Engineer: The target is a phage replisome organizer N-terminal domain-containing protein from Lactococcus.

Its sequence is: MVEISWIKLSVNIFDDEKMKLIDEMPENDAIFRIWVYLLSLAGKTNDSGLVYLSNHIPYTDEMISALCNRPVSTVRLALKTFRDFGLIEIYDNNMIGISNWEKHQNIDGMV

The starting nanobody, numbered sequentially along the chain, is: EVQLVESGGGVVQPGGSLRLSCVASRINLSSRLMAWYRQTPGNQRDWLATISTTGITLYADSVKGRFTVSRDNAKNTVYLQMNSLRPEDTALYYCRDLSNGYWGQGTLVTVSS

In silico complex, binder last:
Amino acid sequence: MVEISWIKLSVNIFDDEKMKLIDEMPENDAIFRIWVYLLSLAGKTNDSGLVYLSNHIPYTDEMISALCNRPVSTVRLALKTFRDFGLIEIYDNNMIGISNWEKHQNIDGMV
Amino acid sequence: EVQLVESGGGVVQPGGSLRLSCVASRINLSSRLMAWYRQTPGNQRDWLATISTTGITLYADSVKGRFTVSRDNAKNTVYLQMNSLRPEDTALYYCRDLSNGYWGQGTLVTVSS
């Protein structure tokens, strides 16, 4: 098991157009917090941006609600927003994947 | 009561164009994050485009380059300009106030010979 202690965030994250759209959403602070939590989970999984428990069990919205201490309705709003805006994919087995994970984690080194 | 009313739907041939309008009452769209969706029978509503209060736009890949969302705050109206229409664009089109979750009633677009 390879342990990862860090993920990369662009210093321009708050200038990103998708993040600016999220800033206009209801509960925008909570949505952004859930985004960072998903990025952290994807980093811990360290499997091409996939987010799952041990044994490849997908996270449910109820699990994310409990982990983030946010109402499940807030988590559902966040996940729908992320999927609509192309920040995540949700596969048929409910597995969550961070879109363009390799790009997000490699861009800082290329500029 | 808040109402969003879409119009401009109709029947058009492939390759044609339509401009949809969404007029709001009882809310001021200048302060609202607005979006367009569409729905085909038996499917969920698919997000198409979003426009921010400051004019930032985002498009689904399926319509990028063919559809343009815009707003005219003086008329309290959001538009969807649809170009190069295809049969698969046939759907019921809705506008939505994402800031509050309100939906319009929908306007039907049919693309067929």
């Amino acid at each position: 098991m390879v342990e990862i202690s860090w993920i990369k965030l662009s210093v321009n994250i708050f200038d990103d157009e998708k993040m600016k759209l999220i800033d206009e959403m209801p509960e925008n602070d909570a949505i952004f917090r859930i985004w960072v939590y998903l990025l952290s989970l994807a980093g811990k999984t360290n499997d091409s941006g996939l987010v799952y428990l041990s044994n490849h069990i997908p996270y449910t919205d109820e699990m994310i609600s409990a982990l983030c201490n946010r109402p499940v309705s807030t988590v559902r709003l966040a996940l729908k927003t992320f999927r609509d805006f192309g920040l995540i994919e949700i596969y048929d087995n409910n597995m969550i994947g961070i879109s363009n994970w390799e790009k997000h984690q490699n861009i800082d080194g290329m500029v | 009561e808040v109402q969003l009313v879409e119009s401009g739907g109709g029947v058009v041939q492939p390759g044609g164009s339509l401009r949809l309008s969404c007029v709001a009452s009882r809310i001021n769209l200048s302060s609202r994050l607005m979006a367009w969706y569409r729905q085909t029978p038996g499917n969920q509503r698919d997000w198409l485009a979003t426009i921010s209060t400051t004019g930032i736009t985002l498009y689904a890949d399926s319509v990028k380059g063919r559809f343009t969302v815009s707003r005219d705050n003086a008329k309290n109206t959001v538009y969807l300009q649809m170009n190069s229409l295809r049969p698969e664009d046939t759907a019921l089109y809705y506008c939505r106030d994402l800031s509050n979750g309100y939906w319009g009633q929908g306007t039907l677009v049919t693309v067929s010979s």

Analyst: Every structure and binding effect here is a computer prediction rather than a measurement.

Engineer: What does T50Y do in the binder's CDR2?

Analyst: It is predicted to diminish binding sharply. T50 rests against the target's L21, whereas with tyrosine the model cannot place the binder reliably. The ring may be too large for that space. The starting sequence remains the template, the best design so far.

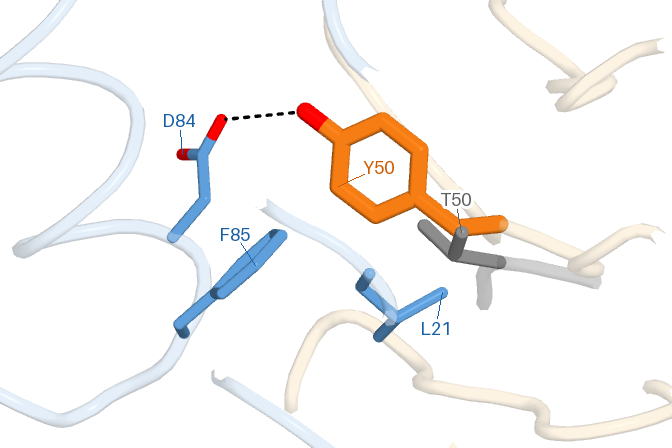
T50Y is shown near target L21, D84 and F85, with the old side chain gray, the new one orange and target residues blue. Here and below, any dashes link polar atoms that lie close in one sampled model; the text counts only contacts that most of the models share.

Engineer: And T50Y+T53H+I56P?

Analyst: That design is also far less likely to bind, by the model. In the template, T53 hydrogen-bonds to target E24, and I56 lies against target E17, K20 and L21. No dependable complex emerges, but T50Y alone has that effect, so the other substitutions cannot be judged.

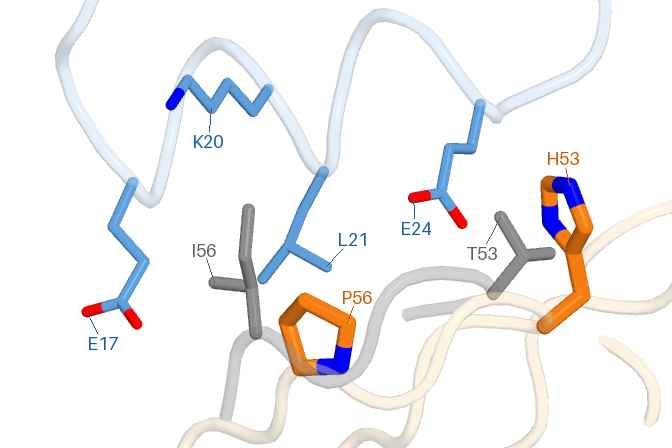
T53H and I56P are shown with target E17, K20, L21 and E24.

Engineer: What about R96E in CDR3?

Analyst: It is predicted to boost binding and becomes the template. Neither arginine nor glutamate holds a stable target contact here, though the binder's framework Y37 gains a hydrogen bond to target K80. Replacing a positive charge with a negative one plausibly suits that nearby lysine.

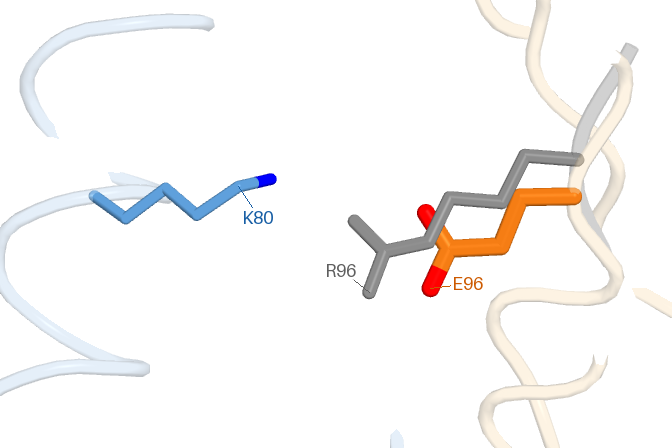
R96E is shown beside target K80.

Engineer: How does L98F, also in CDR3, fare?

Analyst: The model makes it more likely to bind, so it joins R96E in the template. Leucine only grazes target P26. Phenylalanine nestles against target M25, K80, T81 and F85 and adds a backbone hydrogen bond to K80, so the ring appears to fill a largely nonpolar patch that leucine misses. The binder's Y37 trades its K80 bond for packing on target D84. Binder S52 and T54 gain hydrogen bonds to target E24, while T53 loses its packing there.

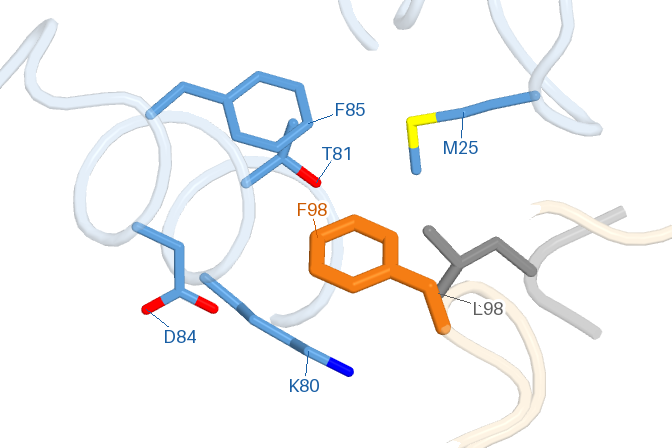
L98F is shown among target M25, K80, T81, D84 and F85.

Engineer: What happens with T54S in CDR2?

Analyst: It is predicted to be tolerated, with no clear gain, and the template stands. Serine keeps the hydrogen bond to target E24 and adds a backbone one, while binder L33 loses target L21 and binder I56 loses target E17. Threonine's methyl group seems dispensable.

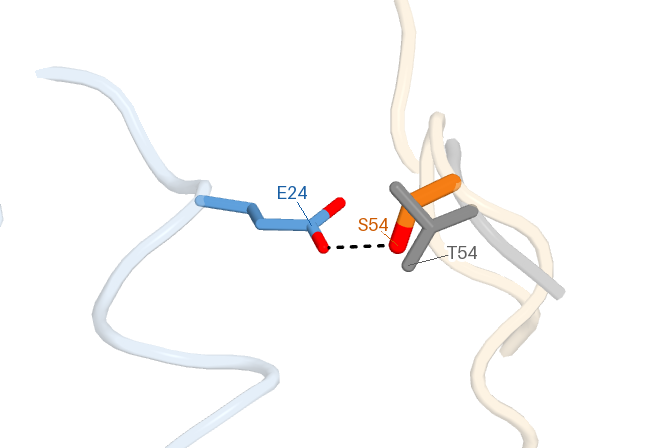
T54S is shown next to target E24.

Engineer: And I56T+F98S+S99V?

Analyst: Together they are predicted to be severely damaging. The binder's S98 gives up all of the phenylalanine's contacts and just brushes target P26. T56 loses target K20, and V99 meets P26 as serine does. Binder Y37 also switches back from target D84 to K80. Losing the ring is the likeliest cause, though it is not isolated.

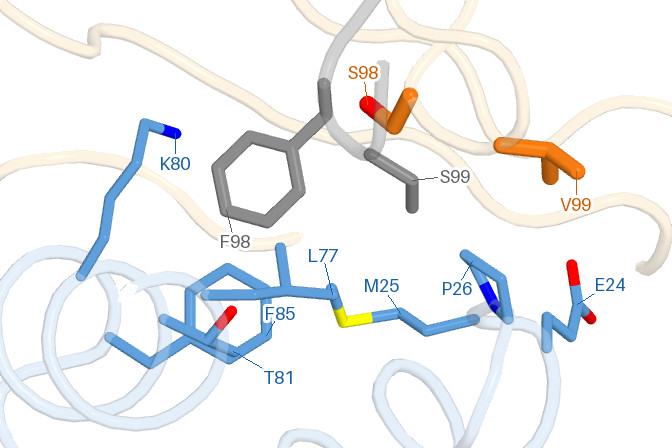
F98S and S99V are shown with target residues including M25, P26, K80 and F85.

Engineer: What comes of S52T+T54L+E96T?

Analyst: Predicted binding diminishes greatly, and the binder's placement becomes uncertain. In the current template, S52 and T54 hydrogen-bond to target E24, and E96 forms a salt bridge with target K80. Leucine has no hydroxyl to offer, and threonine has no charge for the bridge. Either loss could matter, as could the extra bulk at 52.

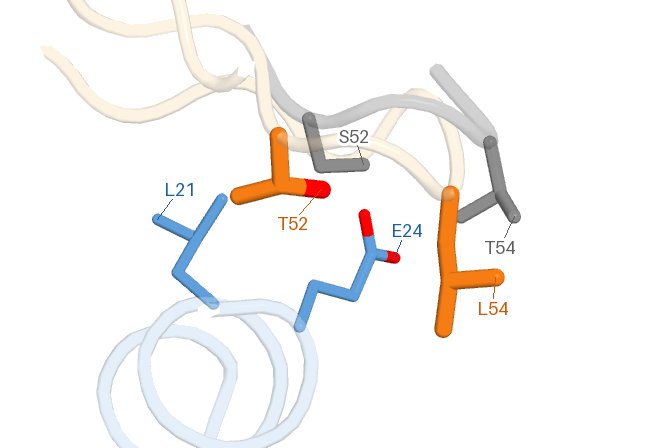
S52T and T54L are laid onto the template's pose, near target L21 and E24.

Engineer: How about T50V+S52Y+T57Y, all in CDR2?

Analyst: By the model, this design is much less likely to bind. V50 keeps target F85 and adds L21, while Y57, like threonine, stays at the fringe near target E17. Y52 leans on target E24 in place of serine's hydrogen bond. Binder T53 loses its backbone bond to E24, and binder L33 loses L21 and E24. The ring at 52 may be pushing its neighbors away.

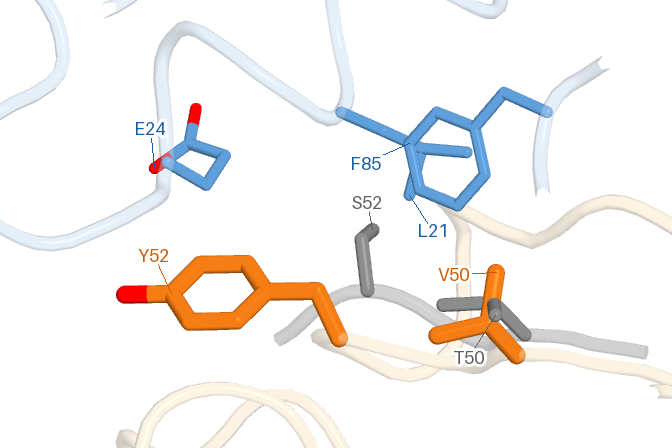
T50V and S52Y are shown with target L21, E24 and F85.

Engineer: What does S52R do alone?

Analyst: It is predicted to be highly damaging. Serine hydrogen-bonds to target E24, and arginine could in principle pair with that acid, yet no convincing binding mode results. Size probably outweighs charge at this position.

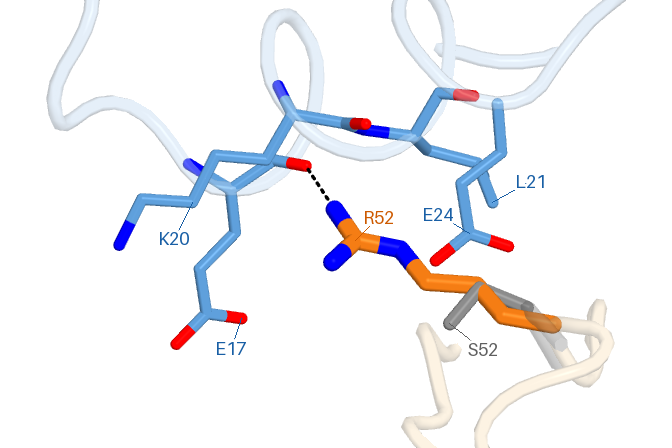
S52R is shown near target E17, K20, L21 and E24.

Engineer: And T53S+F98L+S99D?

Analyst: They are predicted to diminish binding substantially, leaving no reliable arrangement. The template has T53 bonded to target E24, F98 against the patch around target F85, and S99 on target P26. Restoring leucine undoes an earlier gain, and aspartate may sit poorly beside a nonpolar proline, but their shares are unknown.

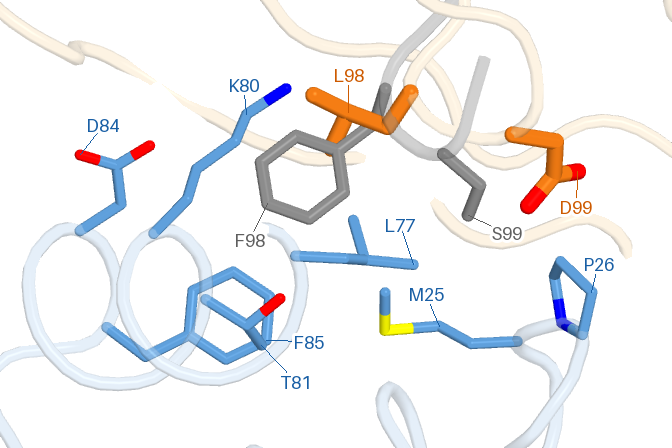
F98L and S99D are laid onto the template's pose, among target residues including M25, P26, K80 and F85.

Engineer: What is the effect of L33Y in CDR1?

Analyst: It makes the design far less likely to bind, by the model. Tyrosine keeps leucine's packing on target L21, E24 and M25 and even hydrogen-bonds to their backbone. However, binder T53 loses its hydrogen bonds to E24, and binder I56 loses target E17. The new bonds apparently do not repay the disturbance to CDR2.

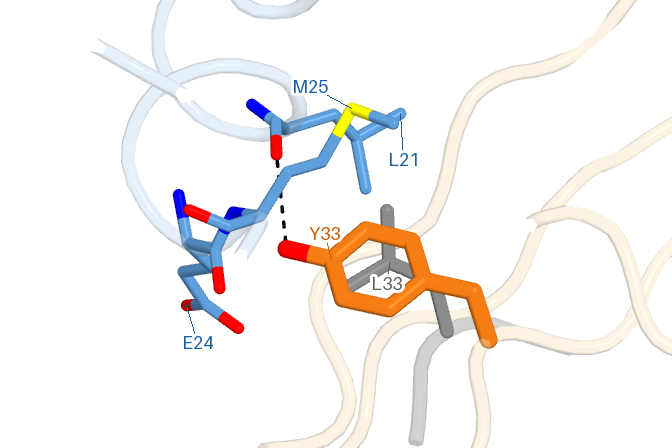
L33Y is shown against target L21, E24 and M25.

Engineer: What about L33H+T53R+L58M?

Analyst: Heavy damage to binding is predicted, with no trustworthy complex. This replaces three central binder residues at once: L33 on target L21, E24 and M25, T53 bonded to E24, and L58 on target K18, L21 and F85. No single one can be blamed.

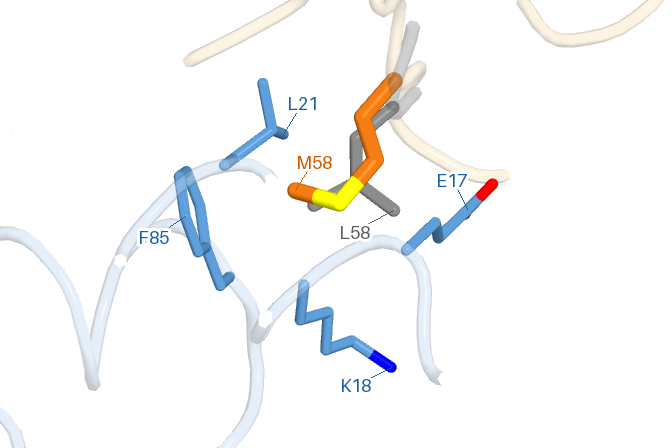
L58M is shown with target E17, K18, L21 and F85.

Engineer: How does S52G+T54S+I56L turn out?

Analyst: The combination is predicted to be advantageous, and all three enter the template. G52 gives up serine's hydrogen bond to target E24 and hardly meets the target. S54 keeps its bond to E24, and L56 holds target K20 and L21 but releases E17. These contacts do not explain the gain. Since T54S alone is neutral, glycine may let the loop settle or leucine may fit better.

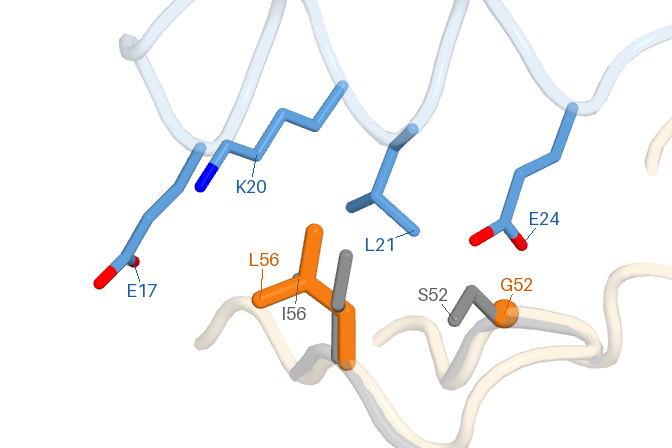
I56L and S52G are shown with target E17, K20, L21 and E24.

Engineer: And T53S+T57F+E96Y?

Analyst: The model finds that design much less likely to bind. S53 preserves the bonds to target E24, and F57 remains peripheral. Y96 merely rests on target K80, without glutamate's salt bridge. Binder Y37 bonds to K80 again, but binder F98 loses its hold on K80 and T81. That points toward position 96, without proving it.

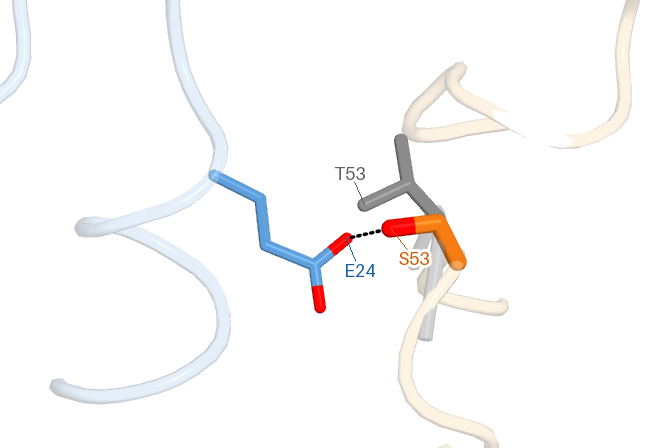
T53S is shown beside target E24.

Engineer: What does T57A do?

Analyst: Predicted binding is essentially unchanged, so the template keeps threonine. Both residues only skim target E17, although binder L33 loses its contact with target L21. The side chain at 57 seems to contribute little.

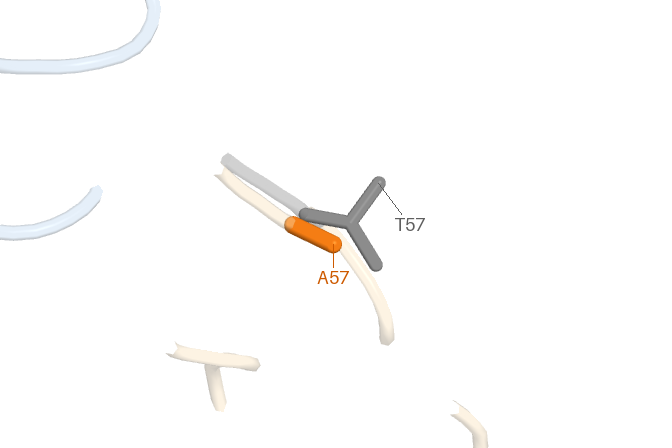
T57A is shown with no target residue close enough to draw.

Engineer: And L29V in CDR1?

Analyst: It is predicted to be tolerated but brings no advantage, and is not kept. Neither side chain makes lasting contact with the target, which fits the neutral result.

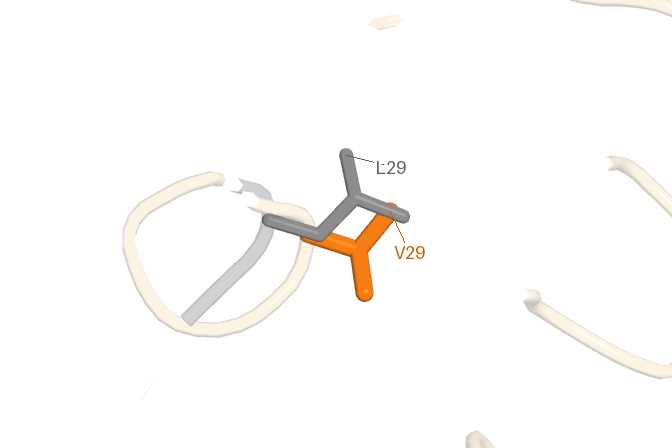
L29V is shown without target residues, as none is near enough.

Engineer: What comes of S54N+L56P+S99G?

Analyst: This design is predicted to diminish binding. N54 loses the hydrogen bond to target E24, while P56 still meets target K20 and L21. G99 loses serine's faint contacts with target M25 and P26. Binder F98 also loses its backbone bond to target K80 as Y37 gains a bond there. The lost bonds may account for the decline.

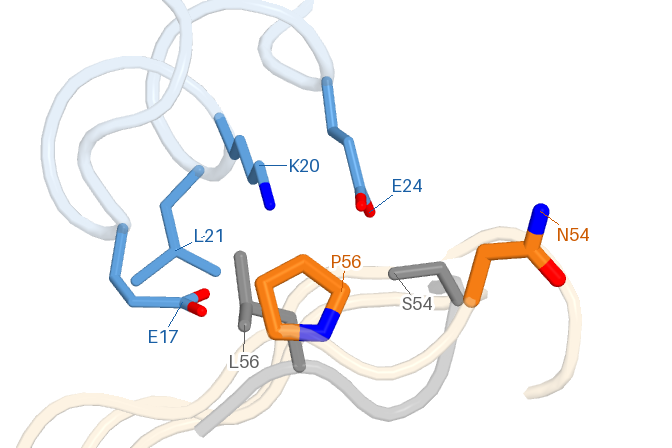
L56P and S54N are shown with target E17, K20, L21 and E24.

Engineer: How about R32H in CDR1?

Analyst: It is about as likely to bind as the template, by the model, and is left out. Neither arginine nor histidine engages the target consistently, so this charge appears unimportant.

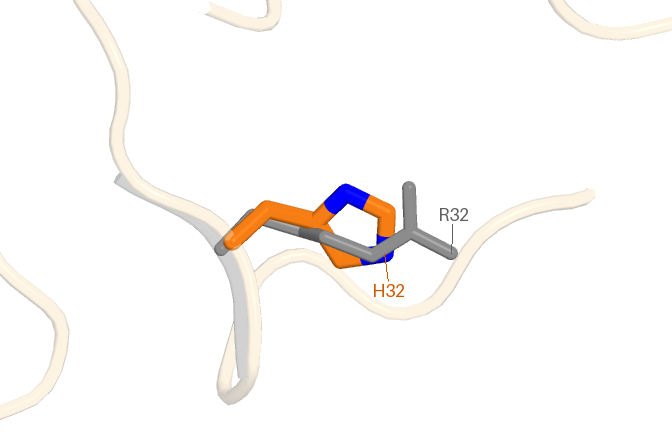
R32H is shown with no target residue in drawing range.

Engineer: And L33F+G52M+L56Y?

Analyst: They are predicted to be very damaging, and the model settles on no clear complex. L33, G52 and L56 all border target L21 in the template, and each gets larger. Crowding would agree with L33Y and S52R, although none of these substitutions is isolated.

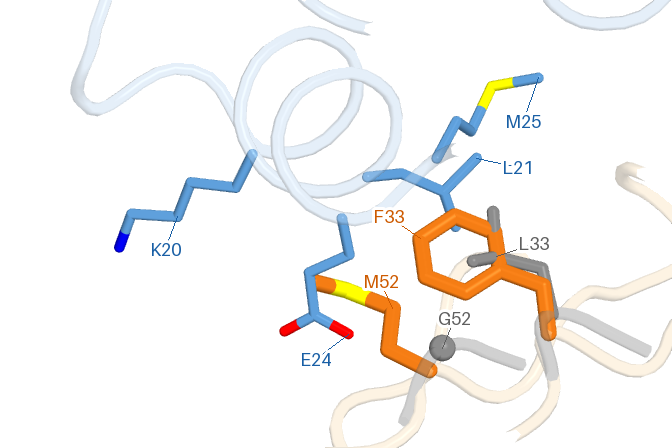
L33F and G52M are shown near target K20, L21, E24 and M25.

Engineer: Which design is best overall?

Analyst: The one carrying S52G+T54S+I56L+R96E+L98F. By the model it is far more likely to bind than the start, and its interface is predicted with confidence.

Its sequence is: EVQLVESGGGVVQPGGSLRLSCVASRINLSSRLMAWYRQTPGNQRDWLATIGTSGLTLYADSVKGRFTVSRDNAKNTVYLQMNSLRPEDTALYYCEDFSNGYWGQGTLVTVSS

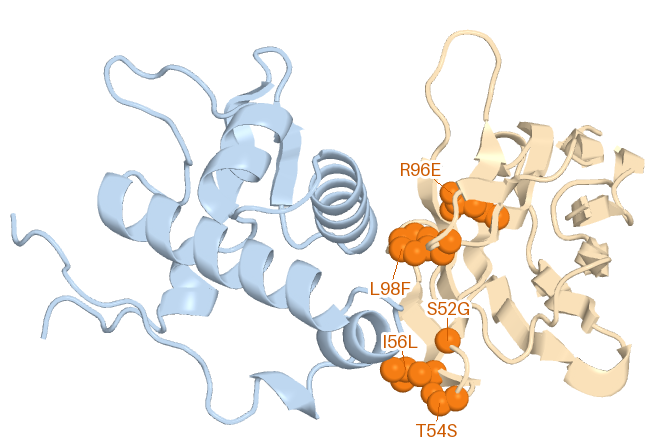
The whole final complex is shown with the target pale blue, the binder pale orange and the side chains that differ from the start as orange spheres.

Engineer: So what does this target want from a binder?

Analyst: The predictions favor close packing on a mostly helical surface, with polar partners for its charges. Binder L33, T50, L56 and L58 surround target L21, while framework W47 and Y37 cover target D84, with W47 also on F85. Target E24 takes hydrogen bonds from small hydroxyl-bearing residues at binder 53 and 54. In CDR3, the predictions favor glutamate at 96, opposite target K80, and phenylalanine at 98, against target M25, K80, T81 and F85.

They argue against bulky side chains at binder 33, 50 and 52, even ones that offer new hydrogen bonds or a complementary charge. Every design that gives up E96, F98 or the hydroxyl at 54 is also predicted to bind less well, though always alongside other changes. The single substitutions at binder 29, 32 and 57 make little predicted difference.